Target, 2,3-bisphosphoglycerate-dependent phosphoglycerate mutase: MKTLLIVRHAKSSWEYPVDDKDRTLKLRGIKDAHLVANHIADKINTPDVIYSSIANRALHTCAIFTRCLNYPFEKVVIKESMYDFGGSGLVETIKSCDDAVDTLMVFGHNHAITAVVNTYGSKLFDNVPTSGAVVIQFETDSWKTINDGSTILKVFPKDLK

Starting design, an 85-residue minibinder: MSEDEILDDISAEKLKSLLESFKGSTASVITRKDDDGGTTLYVALISKNEDVSPERVKEKIKSLAPNVIVDVEEDDDFFFVKLVR

Computed backbone of the complex, before any changes:
């Protein structure tokens, strides 16, 4: 059994003239991320491994979640291939995960995330919102062979307000 | 003395110790490594307390590595710190 928790980074700002990777979170984005992270912490066991995109907005969102989950932030693995908007980098990253890992949590970008949850899960979403989290279970022993997963949890900020 | 690079002069362990020299603070440091194991990025979390501020964090890091750019972002119970060159 493999469990994938996939999270879209929190709402970020365009207010400052910085490179895309350096864009910061909006205050509303921070509040939404804390809301979702606290709800997830009540529902799941701590992940075995956490991957994040290198983008500031993904890492900051990840930091919020790791603190709510009591997961040591220094154990987070930054994956360059997760700075991906199309989905192929995200899929490659997930499938390359060590098979000793049963529960993987990843922090990434749309539309890669929406594409992956629609391809591999059992529920279709028009959009995974910022700070949105989706949990998919696969009846397999290998990340390389994931297919036909069951979407068991959806946590979106609007549903918690 | 050769020119020091930010990532050569500051290890994750040294940065963590530096940040934890603020009395009562805990810190976590993460690095981004390339395929050869070289460190390309430092990100740190430091818990808030009365002695910690963005200005004091920047000042302390720059005393060790004056050529580094230090970005500090505030969250509810921690500061999110990014070291760039």
């Amino acid at each position: 059994m493999k469990t994938l928790l996939i999270v879209r980074h929190a709402k970020s700002s365009w207010e400052y003239p910085v490179d895309d990777k350096d864009r910061t979170l909006k205050l509303r984005g921070i509040k939404d991320a804390h809301l979702v992270a606290n709800h997830i912490a009540d529902k799941i066991n701590t992940p075995d491994v956490i991957y994040s995109s290198i983008a500031n907005r993904a890492l900051h969102t990840c930091a919020i979640f790791t603190r709510c989950l009591n997961y040591p932030f220094e154990k987070v693995v930054i994956k360059e291939s997760m700075y991906d908007f199309g989905g192929s980098g995200l899929v490659e990253t997930i499938k390359s995960c060590d098979d000793a890992v049963d529960t993987l949590m990843v922090f990434g970008h749309n539309h890669a995330i929406t594409a992956v949850v629609n391809t591999y899960g059992s529920k279709l979403f028009d959009n995974v919102p910022t700070s949105g989290a989706v949990v998919i279970q696969f009846e397999t022993d290998s990340w390389k062979t994931i297919n036909d997963g069951s979407t068991i949890l959806k946590v979106f900020p609007k549903d918690l307000k | 003395m050769s020119e020091d690079e930010i990532l050569d002069d500051i290890s994750a362990e040294k940065l963590k110790s530096l940040l934890e020299s603020f009395k009562g603070s805990t810190a976590s440091v993460i690095t981004r490594k390339d395929d050869d194991g070289g460190t390309t990025l430092y990100v740190a979390l430091i818990s808030k307390n009365e002695d910690v501020s963005p200005e004091r964090v920047k000042e302390k890091i720059k005393s060790l590595a004056p050529n580094v750019i230090v970005d500090v972002e505030e969250d509810d119970d921690f500061f999110f710190v990014k070291l760039v060159r």

The target's site is largely helical, including His34, His60, Ile64, Arg67 and Phe73, with Val76 and Ile78 on a neighboring strand. The binder faces it with four strands and a loop, and carries every substitution. All structures and binding effects here are computed predictions, not measurements.

## Step 1: loop and strand 4

What does D75G/K82R do? Predicted affinity decreases. Glycine gives up binder Asp75's hydrogen bonds to target His34 and His60. Arg82 keeps the salt bridge to target Asp22 and adds a hydrogen bond to Asn56, so the loop change is the likelier cause.

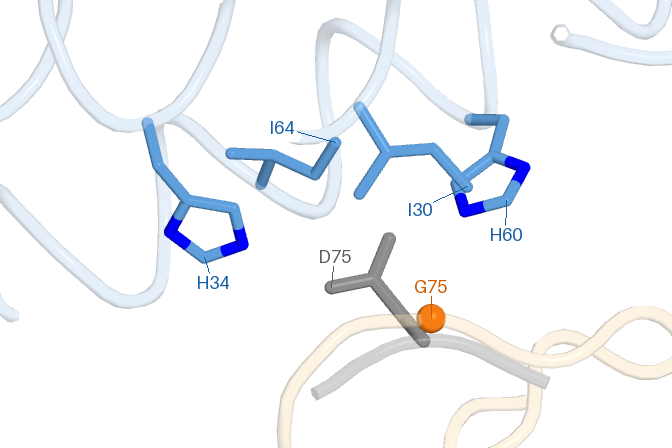
D75G near target His34 and His60, with the old side chain gray, the new one orange and target residues blue. Only one of the repeated predictions is pictured each time, with dashes for its possible hydrogen bonds; the text follows the consensus of the predictions, so the two can differ.

## Step 2: two tyrosines

How does D75Y/F78Y fare in the loop? Predicted affinity decreases sharply. Binder Tyr75 packs against target Ile30 and His60 without aspartate's hydrogen bonds. Tyr78 hydrogen-bonds to His60 but loses phenylalanine's packing on target Ala63 and Ile64.

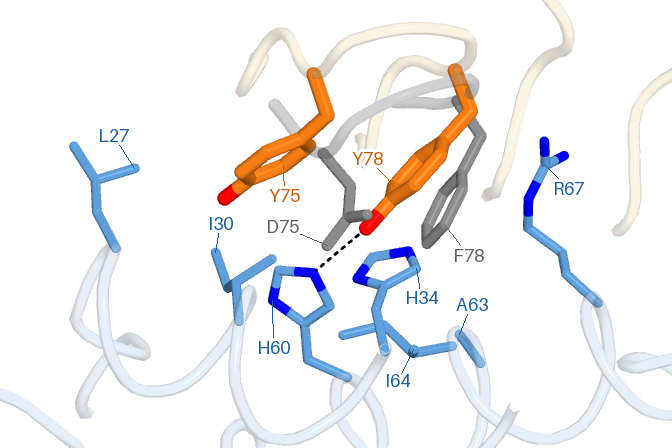
D75Y/F78Y with target His34, His60, Ile64 and Arg67.

## Step 3: strands 2 and 4

What follows from V43M/F80G? There is a large decrease in predicted affinity, and no reliable pose. In the parent sequence, Val43 rests on target Phe73, and Phe80 covers target Leu59 and His60. Glycine removes that ring and tends to destabilize strands, which may contribute.

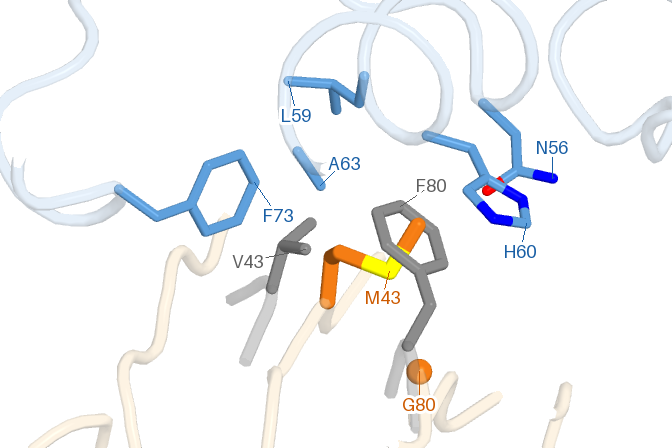
V43M/F80G with target Leu59, His60 and Phe73.

## Step 4: the phenylalanines

And F78L/F80T? Predicted affinity decreases steeply, with the binder's placement uncertain. Its two rings together cover the target helix from Leu59 to Arg67, and smaller side chains probably cannot fill that space.

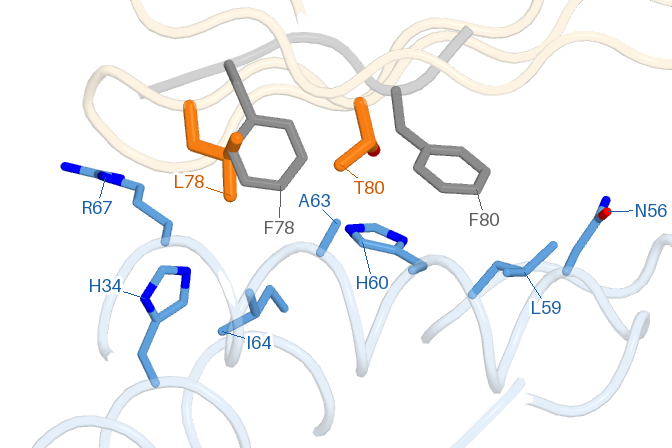
F78L/F80T with target Leu59, His60, Ile64 and Arg67.

## Step 5: strand 1 and loop

What happens with R32E/D75Y? Predicted affinity decreases greatly, and no dependable pose emerges. Binder Arg32 forms a salt bridge with target Glu80, which glutamate would be expected to repel. Asp75 is replaced too, so the causes cannot be separated.

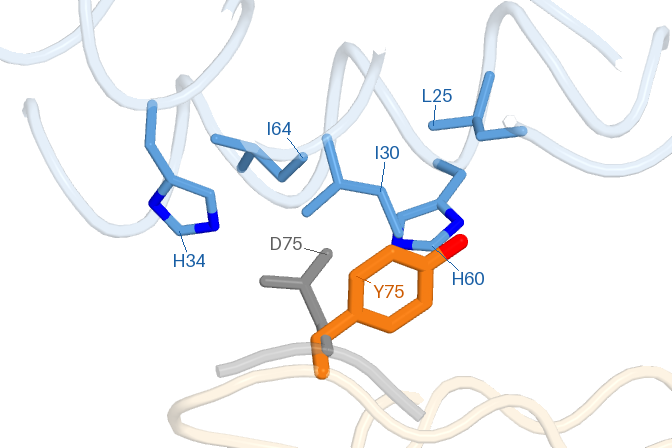
D75Y, laid onto the earlier pose, near target His34 and His60.

## Step 6: strand 3 and loop

What is the effect of E73K/D75E? The decrease in predicted affinity is large. Binder Glu75 still hydrogen-bonds to both target histidines but no longer packs on His34. Lys73 loses glutamate's hydrogen bond to His60, and binder Phe78 stops packing there. The longer side chains may disturb a close fit.

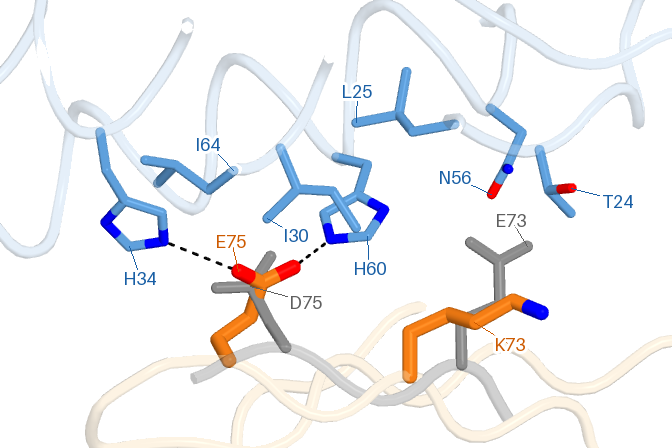
E73K/D75E with target Thr24, His34 and His60.

## Step 7: serine and aspartate

How does S28A/D77R compare? Predicted affinity decreases. On the binder's first strand, alanine cannot make Ser28's hydrogen bond to target Glu74. In the loop, Arg77 replaces a salt bridge to target Arg67 with a glancing contact between like charges.

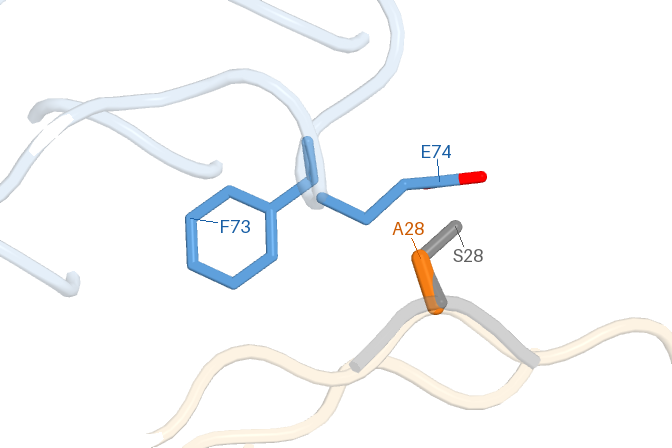
S28A beside target Phe73 and Glu74.

## Step 8: proline and threonine

Where does D76P/K82T lead? Predicted affinity is essentially unchanged. Binder Pro76 keeps the loop against target His34 and also reaches target Ile30. That may offset the loss of two salt bridges, from Lys82 to target Asp22 and from Asp77 to target Arg67.

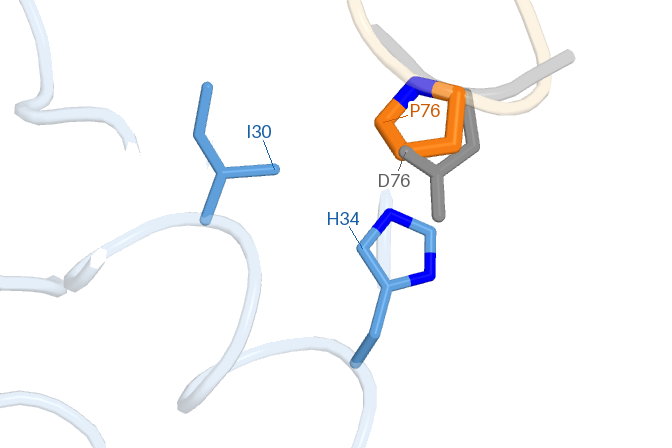
D76P with target Ile30 and His34.

## Step 9: strands 1 and 4

What about V29H/K82N? Predicted affinity decreases. Binder position 29 only grazes the target with either residue, and Asn82 loses the salt bridge to target Asp22. Step 8 loses that bridge with no net cost, so the contacts do not settle the cause.

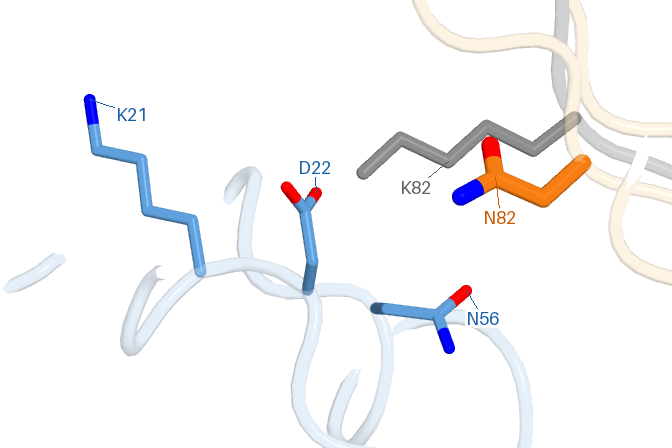
K82N near target Asp22 and Asn56.

## Step 10: strand 2 and loop

What does L45P/F78Y bring? Predicted affinity decreases sharply, leaving no trustworthy pose. Binder Leu45 sits against target Ala63 and Phe73, and Phe78 shares the Ala63 contact. Proline lacks a backbone NH and may disrupt the strand supporting this patch.

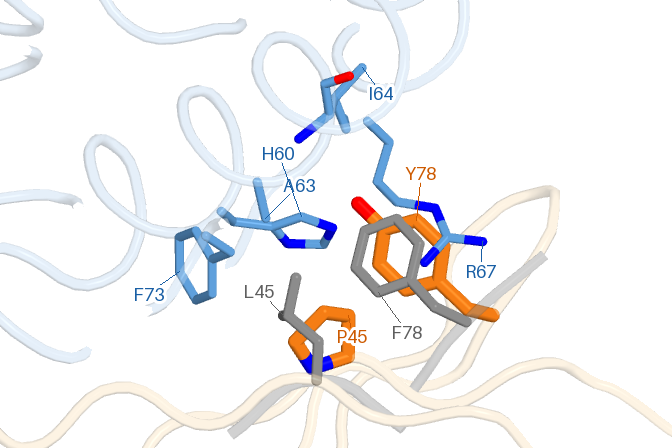
L45P/F78Y with target Ala63, Arg67 and Phe73.

## Step 11: arginine and tyrosine

How does E73R/F78Y perform? Predicted affinity decreases. Binder Arg73 stays against target Thr24 without hydrogen-bonding to His60. Tyr78 packs only on target Arg67, abandoning His60, Ala63 and Ile64. As in step 2, its hydroxyl may keep the ring from settling on this nonpolar patch.

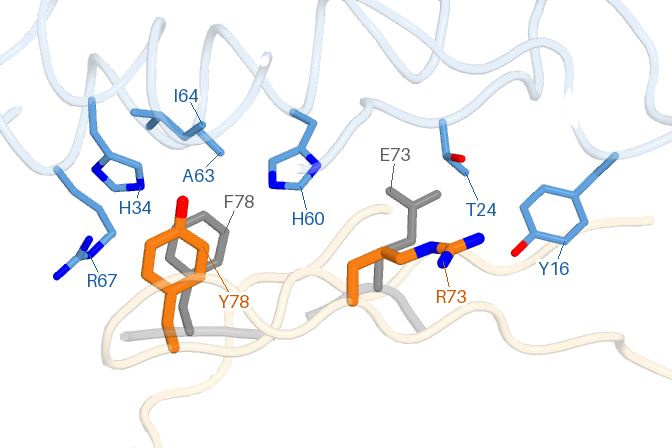
E73R/F78Y with target Thr24, His60, Ile64 and Arg67.

## Step 12: neighbors on strand 3

What comes of E73F/E74N? Predicted affinity holds about steady. The binder's new Phe73 packs on target Thr24, and its position 74 remains peripheral. Glu73's hydrogen bond to target His60 disappears, suggesting that it is dispensable.

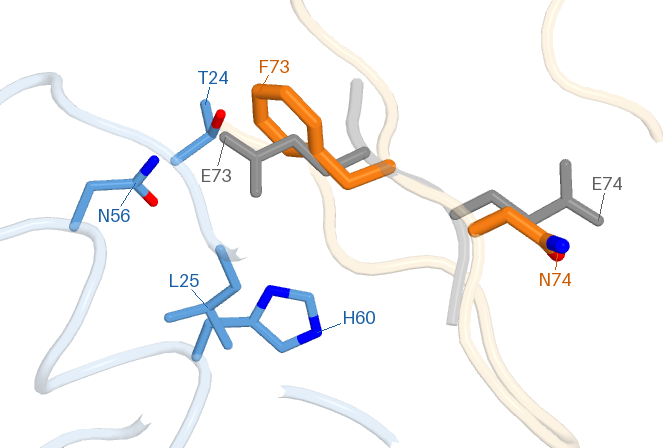
E73F/E74N near target Thr24 and His60.

## Step 13: the strand 2 leucines

How does the design respond to L41N/L45R? Predicted affinity decreases. Binder Asn41 loses leucine's contact with target Ile54. Arg45 hydrogen-bonds to target Thr66 and the Ala63 backbone, and Arg32 gains a salt bridge to target Asp22. These polar contacts apparently do not repay the lost hydrophobic packing.

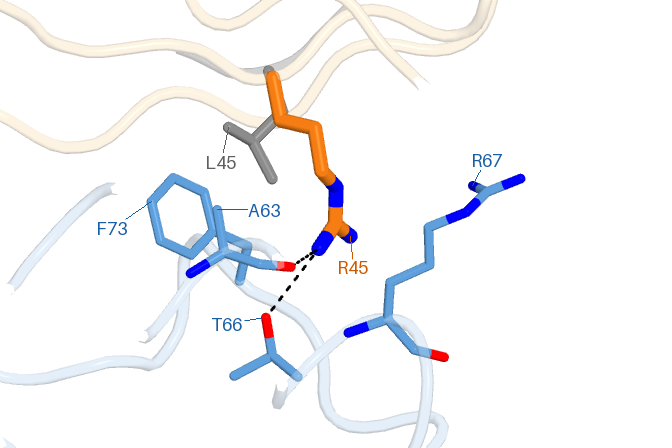
L45R with target Ala63, Thr66, Arg67 and Phe73.

## Step 14: valine and leucine

What does T31V/D77L do? Predicted affinity increases, and this becomes the parent sequence. In the binder's loop, Leu77 trades the salt bridge to target Arg67 for packing on Arg67 and His34. Lys82 also gains a hydrogen bond to target Asn56. Val31 makes no lasting contact but may stabilize strand 1, so credit cannot go to either substitution alone.

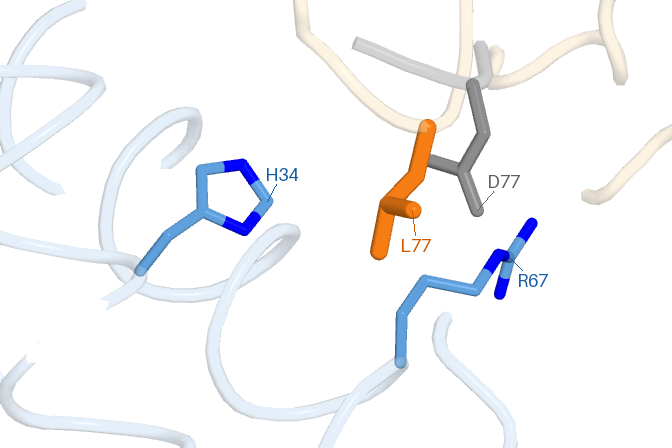
D77L with target His34 and Arg67.

## Step 15: strands 1 and 3

What follows from I30L/E73V? Predicted affinity increases, and both substitutions join the parent sequence. In the previous parent, Ile30 packs on target Phe73 and Glu74; Leu30 also reaches target Val76 and Ile78. Binder Ser28 gains a hydrogen bond to target Arg67, while Val73 gives up those to Asn56 and His60. Broader nonpolar packing plausibly helps, though it is not tested alone.

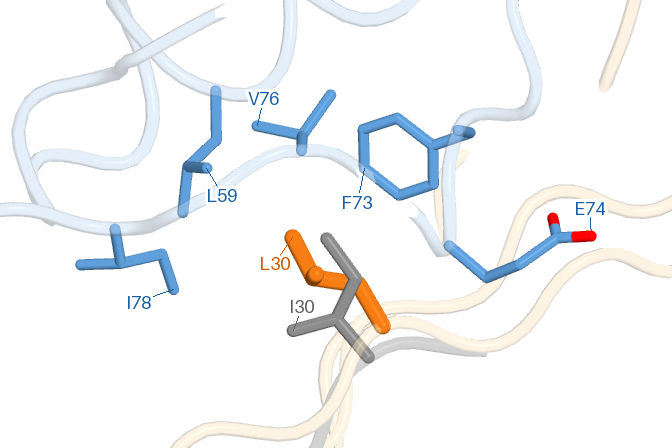
I30L with target Phe73, Glu74, Val76 and Ile78.

## Step 16: positions 42 and 44

How does Y42I/A44R fare on strand 2? Predicted affinity decreases greatly. Neither original residue holds a steady target contact. In a different pose, binder Ile42 meets target Leu59 and Phe73, while Arg44 hydrogen-bonds to target Thr66 and the Ala63 backbone. These contacts seem a poor exchange for the earlier arrangement.

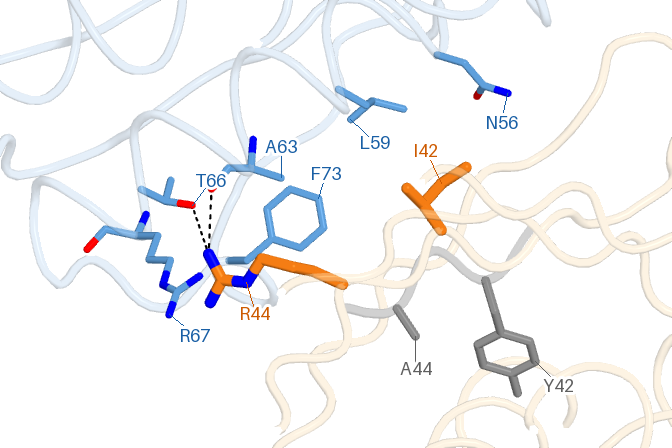
Y42I/A44R with target Leu59, Ala63, Thr66 and Phe73.

## Step 17: positions 40 and 44

And T40S/A44R? Predicted affinity decreases. Binder position 40 stays clear of the target, while Arg44 again bonds to target Thr66 and the pose shifts. The binder loses Arg32's salt bridge to target Glu80, Ser28's bond to Arg67 and Val43's packing on Phe73. Arg44, common to both displaced designs, is the likely cause.

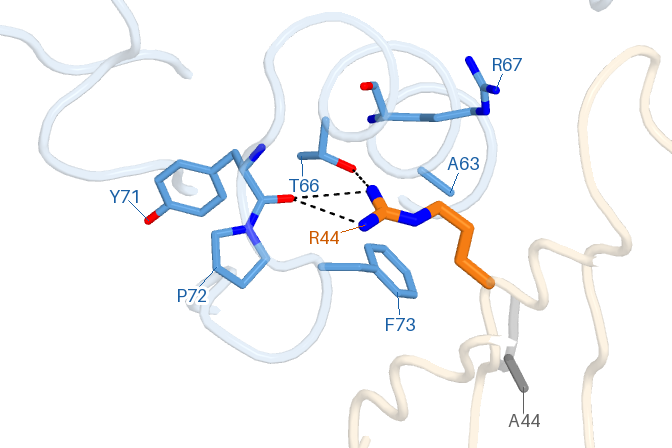
A44R, with the old binder laid onto the new pose, near target Thr66, Arg67 and Phe73.

## What the target wants

The best design comes from step 15 and carries I30L/T31V/E73V/D77L. Its modelled interface is confident, with a large increase in predicted affinity over the start.

Final sequence: MSEDEILDDISAEKLKSLLESFKGSTASVLVRKDDDGGTTLYVALISKNEDVSPERVKEKIKSLAPNVIVDVVEDDLFFFVKLVR

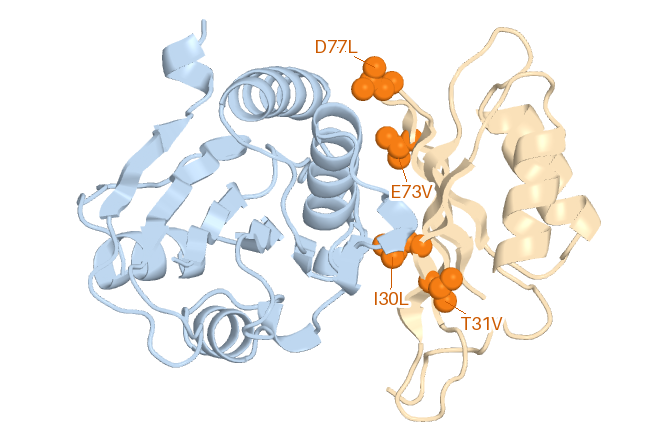
The final complex, target pale blue and binder pale orange, with side chains that differ from the start as orange spheres.

The predictions favor a hydrophobic center. The binder's Leu30, Val43 and Leu45 gather around target Phe73, its Phe78 and Phe80 cover the helix bearing His60, and its Leu77 rests on His34. Around them, they favor binder Asp75 hydrogen-bonding to both target histidines, Arg32 pairing with target Glu80, and Ser28 bonding to target Arg67 and Glu74. Binder Lys82 pairs with target Asp22 but appears less essential, and position 73 accepts nonpolar residues.

Since substitutions come in pairs, individual effects remain inferences. With that limit, the predictions disfavor replacing the binder's Asp75 or either central phenylalanine, reversing the charge at 32, and placing positive charges at 73 or 77. On strand 2, they argue against polar replacements for the leucines, proline at 45 and arginine at 44.